Substitutions in an antibody Fv modelled against excinuclease ABC subunit C

The target was a bacterial excinuclease ABC subunit C, possibly a single domain of it.

Target sequence: MYDVYILQSKTSHRYYAGSTQDLANRFDEHNRGESRSTRSGIPWVVVQVEHFETRAEAMAQEKRIKSRGIARYLAGVGKQPG

Starting Fv, with heavy (HC) and light (LC) chains each numbered sequentially: VH: EVQLVESGGSVVQPGRALRLSCAASGITVEYGEAYWVRQAPGKGLEWLGVILLFDGKPYYADSVKGRFTISRDNSKNTLYLQMNSLRIEDTAVYYCAKDYLIYTGTVEPGRVWGQGTTVTVSS VL: QSVLTQPRSVSGSPGQSVTISCTGTSSDIGGYNYVSWYQQHPGKAPKFMIYDVSKRASGVPDRFSGSKSGNTASLIISGLQAEDEADYYCSSYAGGGRYVFGGGTQLTVL

Modelled complex:
Amino acid sequence: MYDVYILQSKTSHRYYAGSTQDLANRFDEHNRGESRSTRSGIPWVVVQVEHFETRAEAMAQEKRIKSRGIARYLAGVGKQPG
Amino acid sequence: EVQLVESGGSVVQPGRALRLSCAASGITVEYGEAYWVRQAPGKGLEWLGVILLFDGKPYYADSVKGRFTISRDNSKNTLYLQMNSLRIEDTAVYYCAKDYLIYTGTVEPGRVWGQGTTVTVSS
Amino acid sequence: QSVLTQPRSVSGSPGQSVTISCTGTSSDIGGYNYVSWYQQHPGKAPKFMIYDVSKRASGVPDRFSGSKSGNTASLIISGLQAEDEADYYCSSYAGGGRYVFGGGTQLTVL
């Protein structure tokens, strides 16, 4: 099981997208400052998760989200707000 | 339309338990954050706790930690506040609130509040 | 549990400006850009007015604005109108998954 997740920063309001096999651990890593790319935006909140069976599917989806722009992707998915 | 509706408030004796519900419509309770807040008669707003909805992890105010439990049921699109060992000072209107996303050309946060449910703890 | 400090009451005349302060610490207002303001009329649920320190919620008139400096956030209401008479609460993220409210400010329009 692979998760594609989207975070929002409580300090900068920016979005971050990533993929992982262990979202609970990865989320804690982000909020502890263990990832350089998210350190300046601590703390983060998970605003969306998508589940995939394979790493290839998850990586492809992460790339699509980043290519579209995370905010624009969320606006398209957010027909039913969450 | 995005809406939260609280229910379950009643008059109870000290030491008793009560469960409040917060039914959501027009939004999901599967991710984001949701909150419980109370307001005692003639007093201000008091944050009680939050639930991180993606994994159900709650955080509580010190005043209620150990007595109150926040949870949700995704299949019913409903949030809960379980209140144990109720005290007279828990008398208040109880609100649930949830962050959600609004699209207006960009993604903007919204926050919806229920209308509240009243809990009265008296002997 | 910490409470953000707000003045108990503020008053102003129609058309004037008022400022409501909200003072916390470096562990909440000073440490995060996650200040919200709520308006509450008697008998009603709070209304979301300002988020992220200075951004107006959807449908909120531009005469409402927010800012912060150090550990103090401010709500500024310009062009004061009678319907602005209400209680106002600030809130902030306070670290460790926790949030905190101010004690509330009663605004009277004279």

Nothing here was measured at the bench, and every structure and outcome came from computational prediction.

The first variant changed P to Y at HC position 109, in CDR-H3, and came out behind the starting design in the prediction. It traded a small, rigid ring for a large aromatic one, but neither Fv could be placed reliably on the target, so no contact explained the difference.

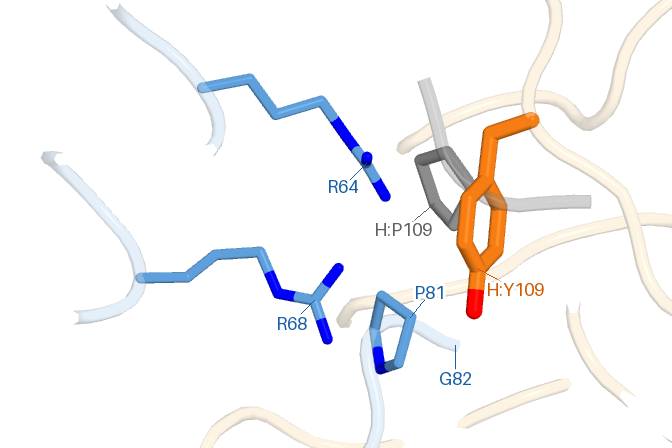
HC P109Y near target R64, R68, P81 and G82, with the old binder overlaid on the new pose, the old side chain gray, the new one orange and target residues blue. Dashes in these pictures mark polar contacts in a single prediction; the text counts only contacts that most of the models share.

L to V at HC position 101 (CDR-H3), together with Y to G at LC position 34 (CDR-L1), was predicted to diminish binding. Both substitutions removed hydrophobic bulk. The binding mode stayed uncertain, and their effects could not be separated.

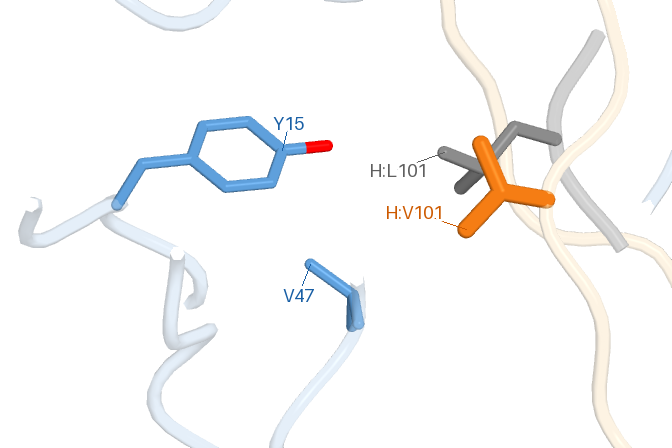
HC L101V with target Y15 and V47.

With N to L at LC position 33, in CDR-L1, predicted affinity was lower. Replacing the polar amide with a hydrophobic side chain produced no dependable interface to interpret, and the starting design remained the parent sequence.

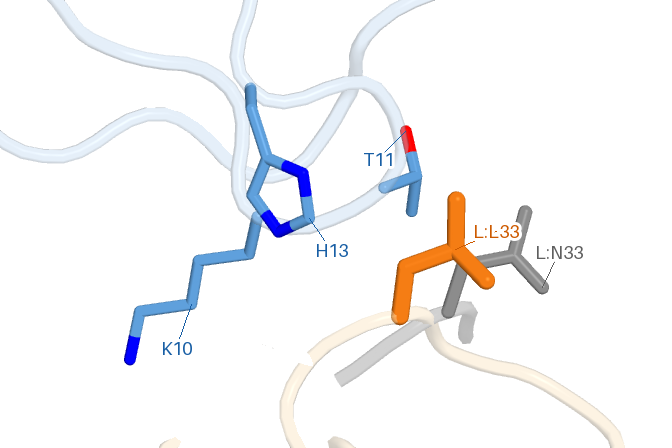
LC N33L with target K10, T11 and H13.

The next variant paired Y to L at HC position 31 (CDR-H1) with Y to R at HC position 103 (CDR-H3), and it came out ahead in the prediction. The Fv now settled into a defined position. HC L31 lay against the target strand at V46, V47 and Q48. HC R103 hydrogen-bonded to target Q48 and to the backbone of L74 and K79, while resting against L74, G78 and K79.

Leucine is a natural partner for exposed valines, and arginine can reach out to donate hydrogen bonds to the carbonyls at the end of a helix. Either could have helped, and neither was tested alone. Both were carried forward.

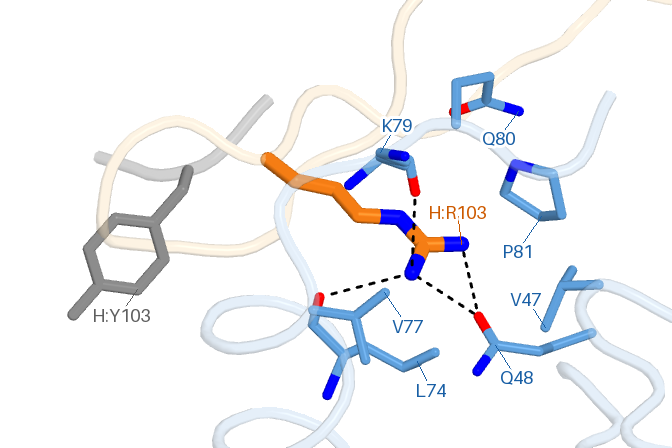
HC Y103R with target V47, Q48, L74, V77, K79, Q80 and P81.

Y to S at LC position 34 was predicted to boost binding. The tyrosine had leaned on target K10 and H13, whereas the serine sat against T11, and LC D52 in CDR-L2 picked up a contact with target S12. A smaller side chain may have let this polar target loop nestle closer to the LC. The earlier glycine here was no real test of that idea, since it came with another substitution and without a defined interface. LC S34 joined the parent sequence.

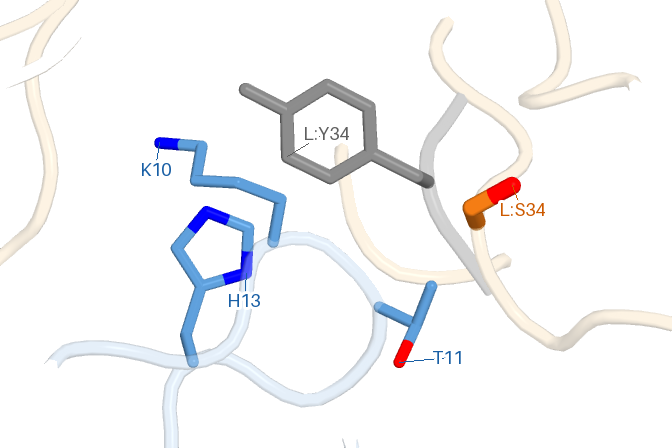
LC Y34S with target K10, T11 and H13.

Combining E to A at HC position 33 (CDR-H1), P to Y at HC position 109 and Y to W at LC position 32 (CDR-L1) gave a far lower predicted affinity. In the parent sequence, HC E33 had contacted target K10 and V45, HC P109 had rested on H13, and LC Y32 had grazed T11. The variant had no reliable placement at all, and this result alone could not show which substitution was responsible.

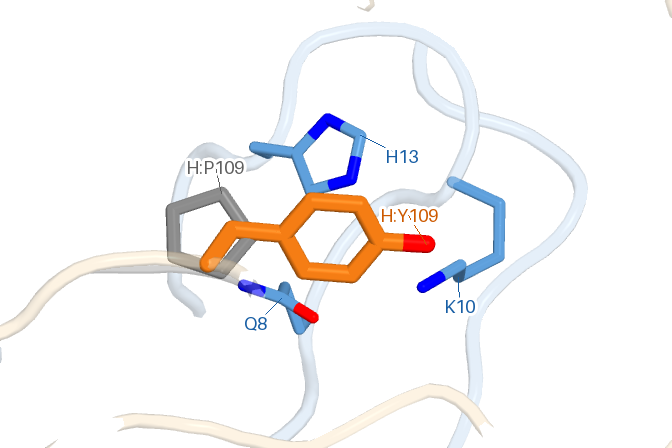
HC P109Y with target Q8, K10 and H13, the variant overlaid on the earlier design's pose.

R to K at HC position 111, in CDR-H3, came out far behind in the prediction. The arginine had been close to target K10, an unfavorable pairing of positive charges, and lysine kept that charge. The contacts did not explain why so conservative a substitution left the model unable to position the Fv with confidence.

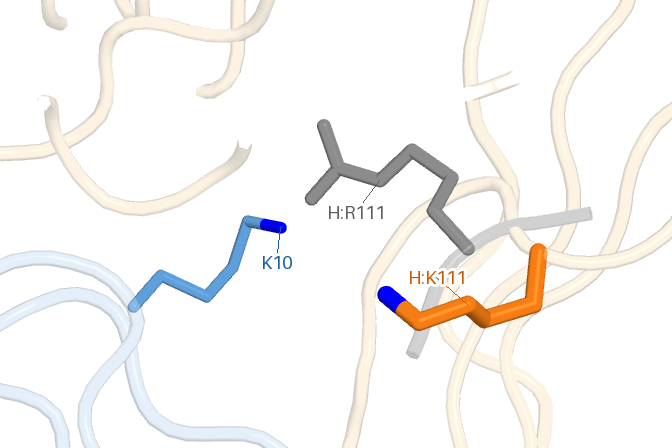
HC R111K with target K10.

On its own, E to A at HC position 33 raised predicted affinity. The glutamate had pressed against target K10 and V45 without forming a salt bridge, while the alanine only brushed V45. Elsewhere, HC V107 in CDR-H3 gained a contact with target A75. Removing a long, charged side chain from beside a valine may have let the HC seat better. Alanine was kept, and it now looked an unlikely sole cause of the earlier triple variant's drop.

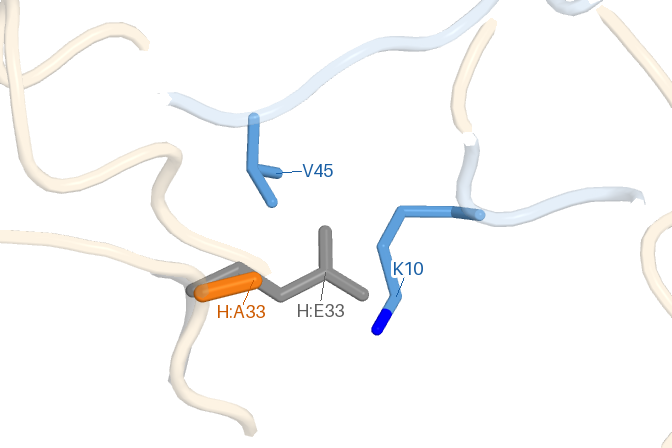
HC E33A with target K10 and V45.

Predicted affinity was higher with D to N at HC position 55, in CDR-H2. Both residues lay against target F27, but the asparagine also hydrogen-bonded to the neighboring D28. An aspartate would tend to repel that carboxylate, whereas an amide of almost the same shape can donate a hydrogen bond to it, which probably accounted for the gain. This variant became the parent sequence.

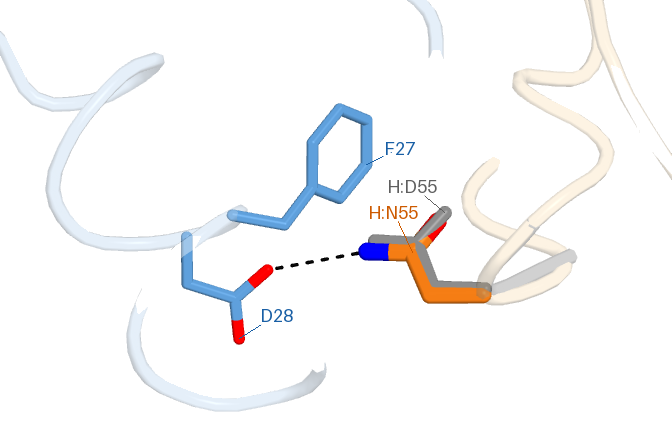
HC D55N with target F27 and D28.

K to N at HC position 57 (CDR-H2), P to Y at HC position 109 and Y to S at LC position 99 (CDR-L3) were together predicted to diminish binding sharply. HC K57 had made no consistent contact, LC Y99 had only skimmed target K10 and P43, and HC P109 had sat on H13. The variant lost its defined binding mode. Suspicion fell on the proline substitution, which it shared with the earlier triple variant, though it was not isolated here.

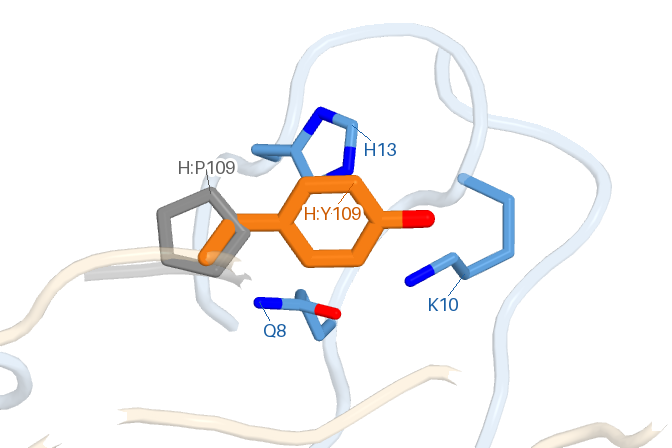
HC P109Y with target Q8, K10 and H13, the variant superimposed on the earlier design's pose.

P to Y at HC position 109 was then made alone in the current parent sequence, and it fell far behind in the prediction. Where proline had simply rested on target H13, tyrosine lay against Q8 and H13 and hydrogen-bonded to K10 and H13. HC R103 regained its hydrogen bond to target Q48 and its contact with L74, and LC Y32 met T11, while LC D52 lost target S12.

So a richer set of contacts did not mean a better prediction. Proline may have held CDR-H3 in a useful shape, or tyrosine may have been too bulky here. Either reading fitted the fact that every variant carrying it trailed its parent sequence.

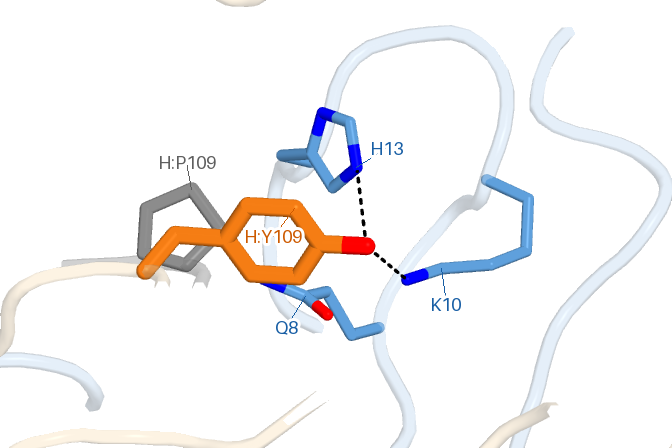
HC P109Y with target Q8, K10 and H13.

A to N at HC position 33 made predicted affinity much lower. The asparagine pressed more fully on target V45 than alanine had and LC Y32 gained T11, but LC D52 again came away from target S12. Both glutamate and asparagine had now fared worse than alanine, suggesting that the space beside V45 suited a small, nonpolar residue. The parent sequence kept HC A33.

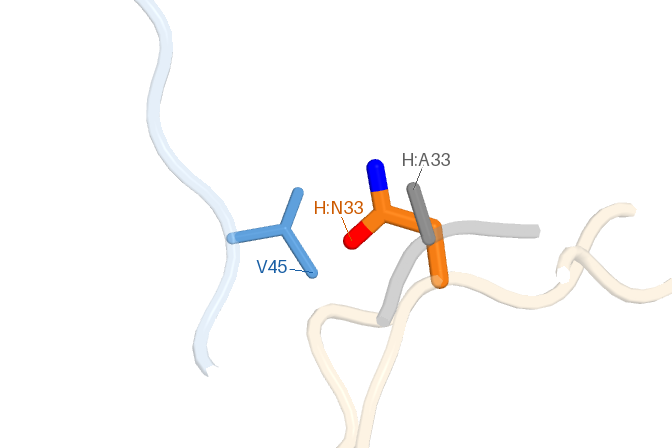
HC A33N with target V45.

A variant with R to V at HC position 111, Y to W at LC position 32 and Y to S at LC position 99 came out ahead in the prediction. HC V111 made no lasting target contact, but it removed the positive charge that both arginine and lysine carried at this position near target K10. LC W32 lay against target T11, which the tyrosine in this parent sequence had not steadily reached. LC S99 gave up only glancing contacts with target K10 and P43.

Relief of repulsion and a broader ring on T11 were both plausible contributors, but the credit could not be divided. All three were carried forward. Both LC substitutions had earlier appeared alongside HC Y109, a reminder that a poor combination need not condemn each of its members.

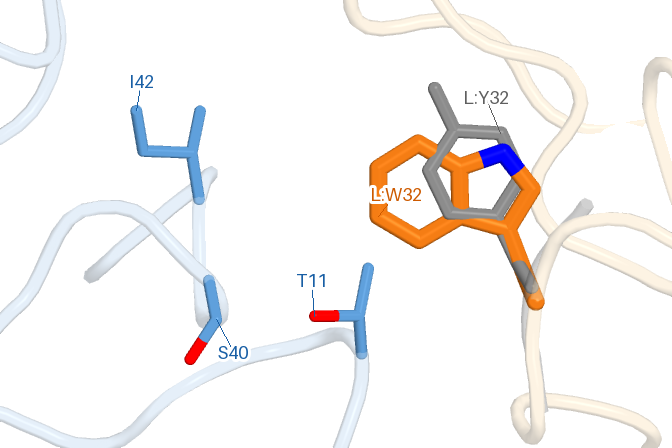
LC Y32W with target T11, S40 and I42.

L to F at HC position 31, G to R at HC position 32 (both CDR-H1) and Y to D at LC framework position 51 were jointly predicted to diminish binding greatly. HC L31 had covered target V46 and V47, the backbone of HC G32 had hydrogen-bonded to that of V46, and LC Y51 had rested against H13. The variant could no longer be placed with confidence. Larger side chains may have crowded the close approach to the strand, and aspartate offered no ring for H13, but none of the substitutions was tested separately.

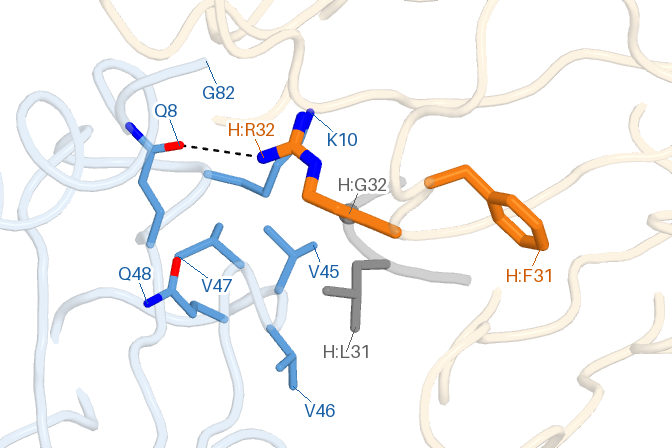
HC G32R and L31F with target Q8, K10, V45, V46, V47, Q48 and G82.

K to N at LC position 55, in CDR-L2, left predicted affinity essentially unchanged. The lysine had only grazed target S12 and the asparagine made no regular contact, as might be expected at the rim of an interface. The parent sequence was retained.

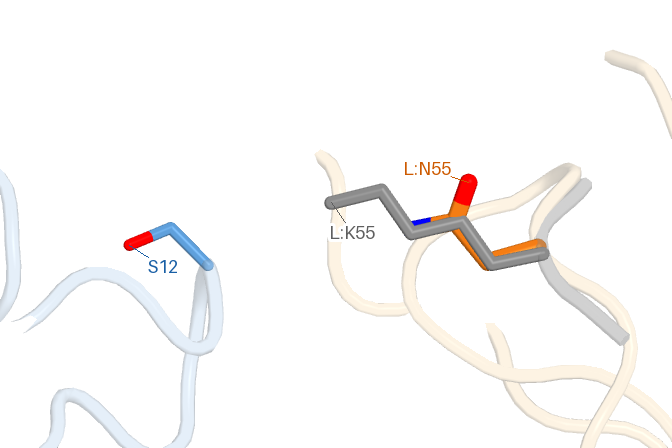
LC K55N with target S12.

The best design overall carried HC Y31L, E33A, D55N, Y103R and R111V with LC Y32W, Y34S and Y99S. It came out far ahead of the start in the prediction, with a confidently modelled interface.

Its sequence was: VH: EVQLVESGGSVVQPGRALRLSCAASGITVELGAAYWVRQAPGKGLEWLGVILLFNGKPYYADSVKGRFTISRDNSKNTLYLQMNSLRIEDTAVYYCAKDYLIRTGTVEPGVVWGQGTTVTVSS VL: QSVLTQPRSVSGSPGQSVTISCTGTSSDIGGWNSVSWYQQHPGKAPKFMIYDVSKRASGVPDRFSGSKSGNTASLIISGLQAEDEADYYCSSYAGGGRSVFGGGTQLTVL

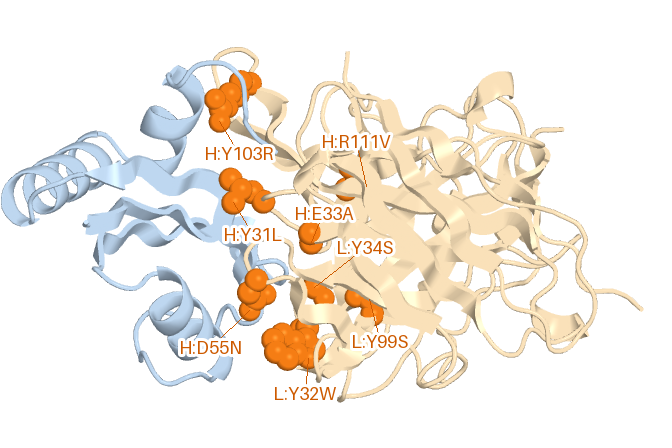
The whole final complex, with the target pale blue, the binder pale orange and side chains that differ from the start as orange spheres.

The predictions favored a close, largely hydrophobic fit along target V45 to V47, with leucine at HC 31, a backbone hydrogen bond from HC G32 and a small residue at HC 33. In CDR-H3, aliphatic HC L101 covered target V47 and L74, and HC V107 covered Y15, A71, L74 and A75. HC R103 donated hydrogen bonds to the backbone of target L74 and G78. On the other target helix, HC L52 and F54 met F27, with HC F54 also reaching L23 and V46, while target D28 was better served by a neutral donor at HC 55 than by an acid.

Around target K10 to H13, the favored design offered a salt bridge from HC D99 to K10 and no positive charge at HC 111. LC W32, a small LC S34 and LC Y93 surrounded target T11, while HC P109, LC Y51 and a hydrogen bond from LC D52 engaged target H13. Several of these residues were never varied alone, so their roles rested on the modelled structure. The predictions argued most clearly against tyrosine at HC 109, larger polar residues at HC 33 and lysine at HC 111, and more tentatively against added bulk at HC 31 and 32.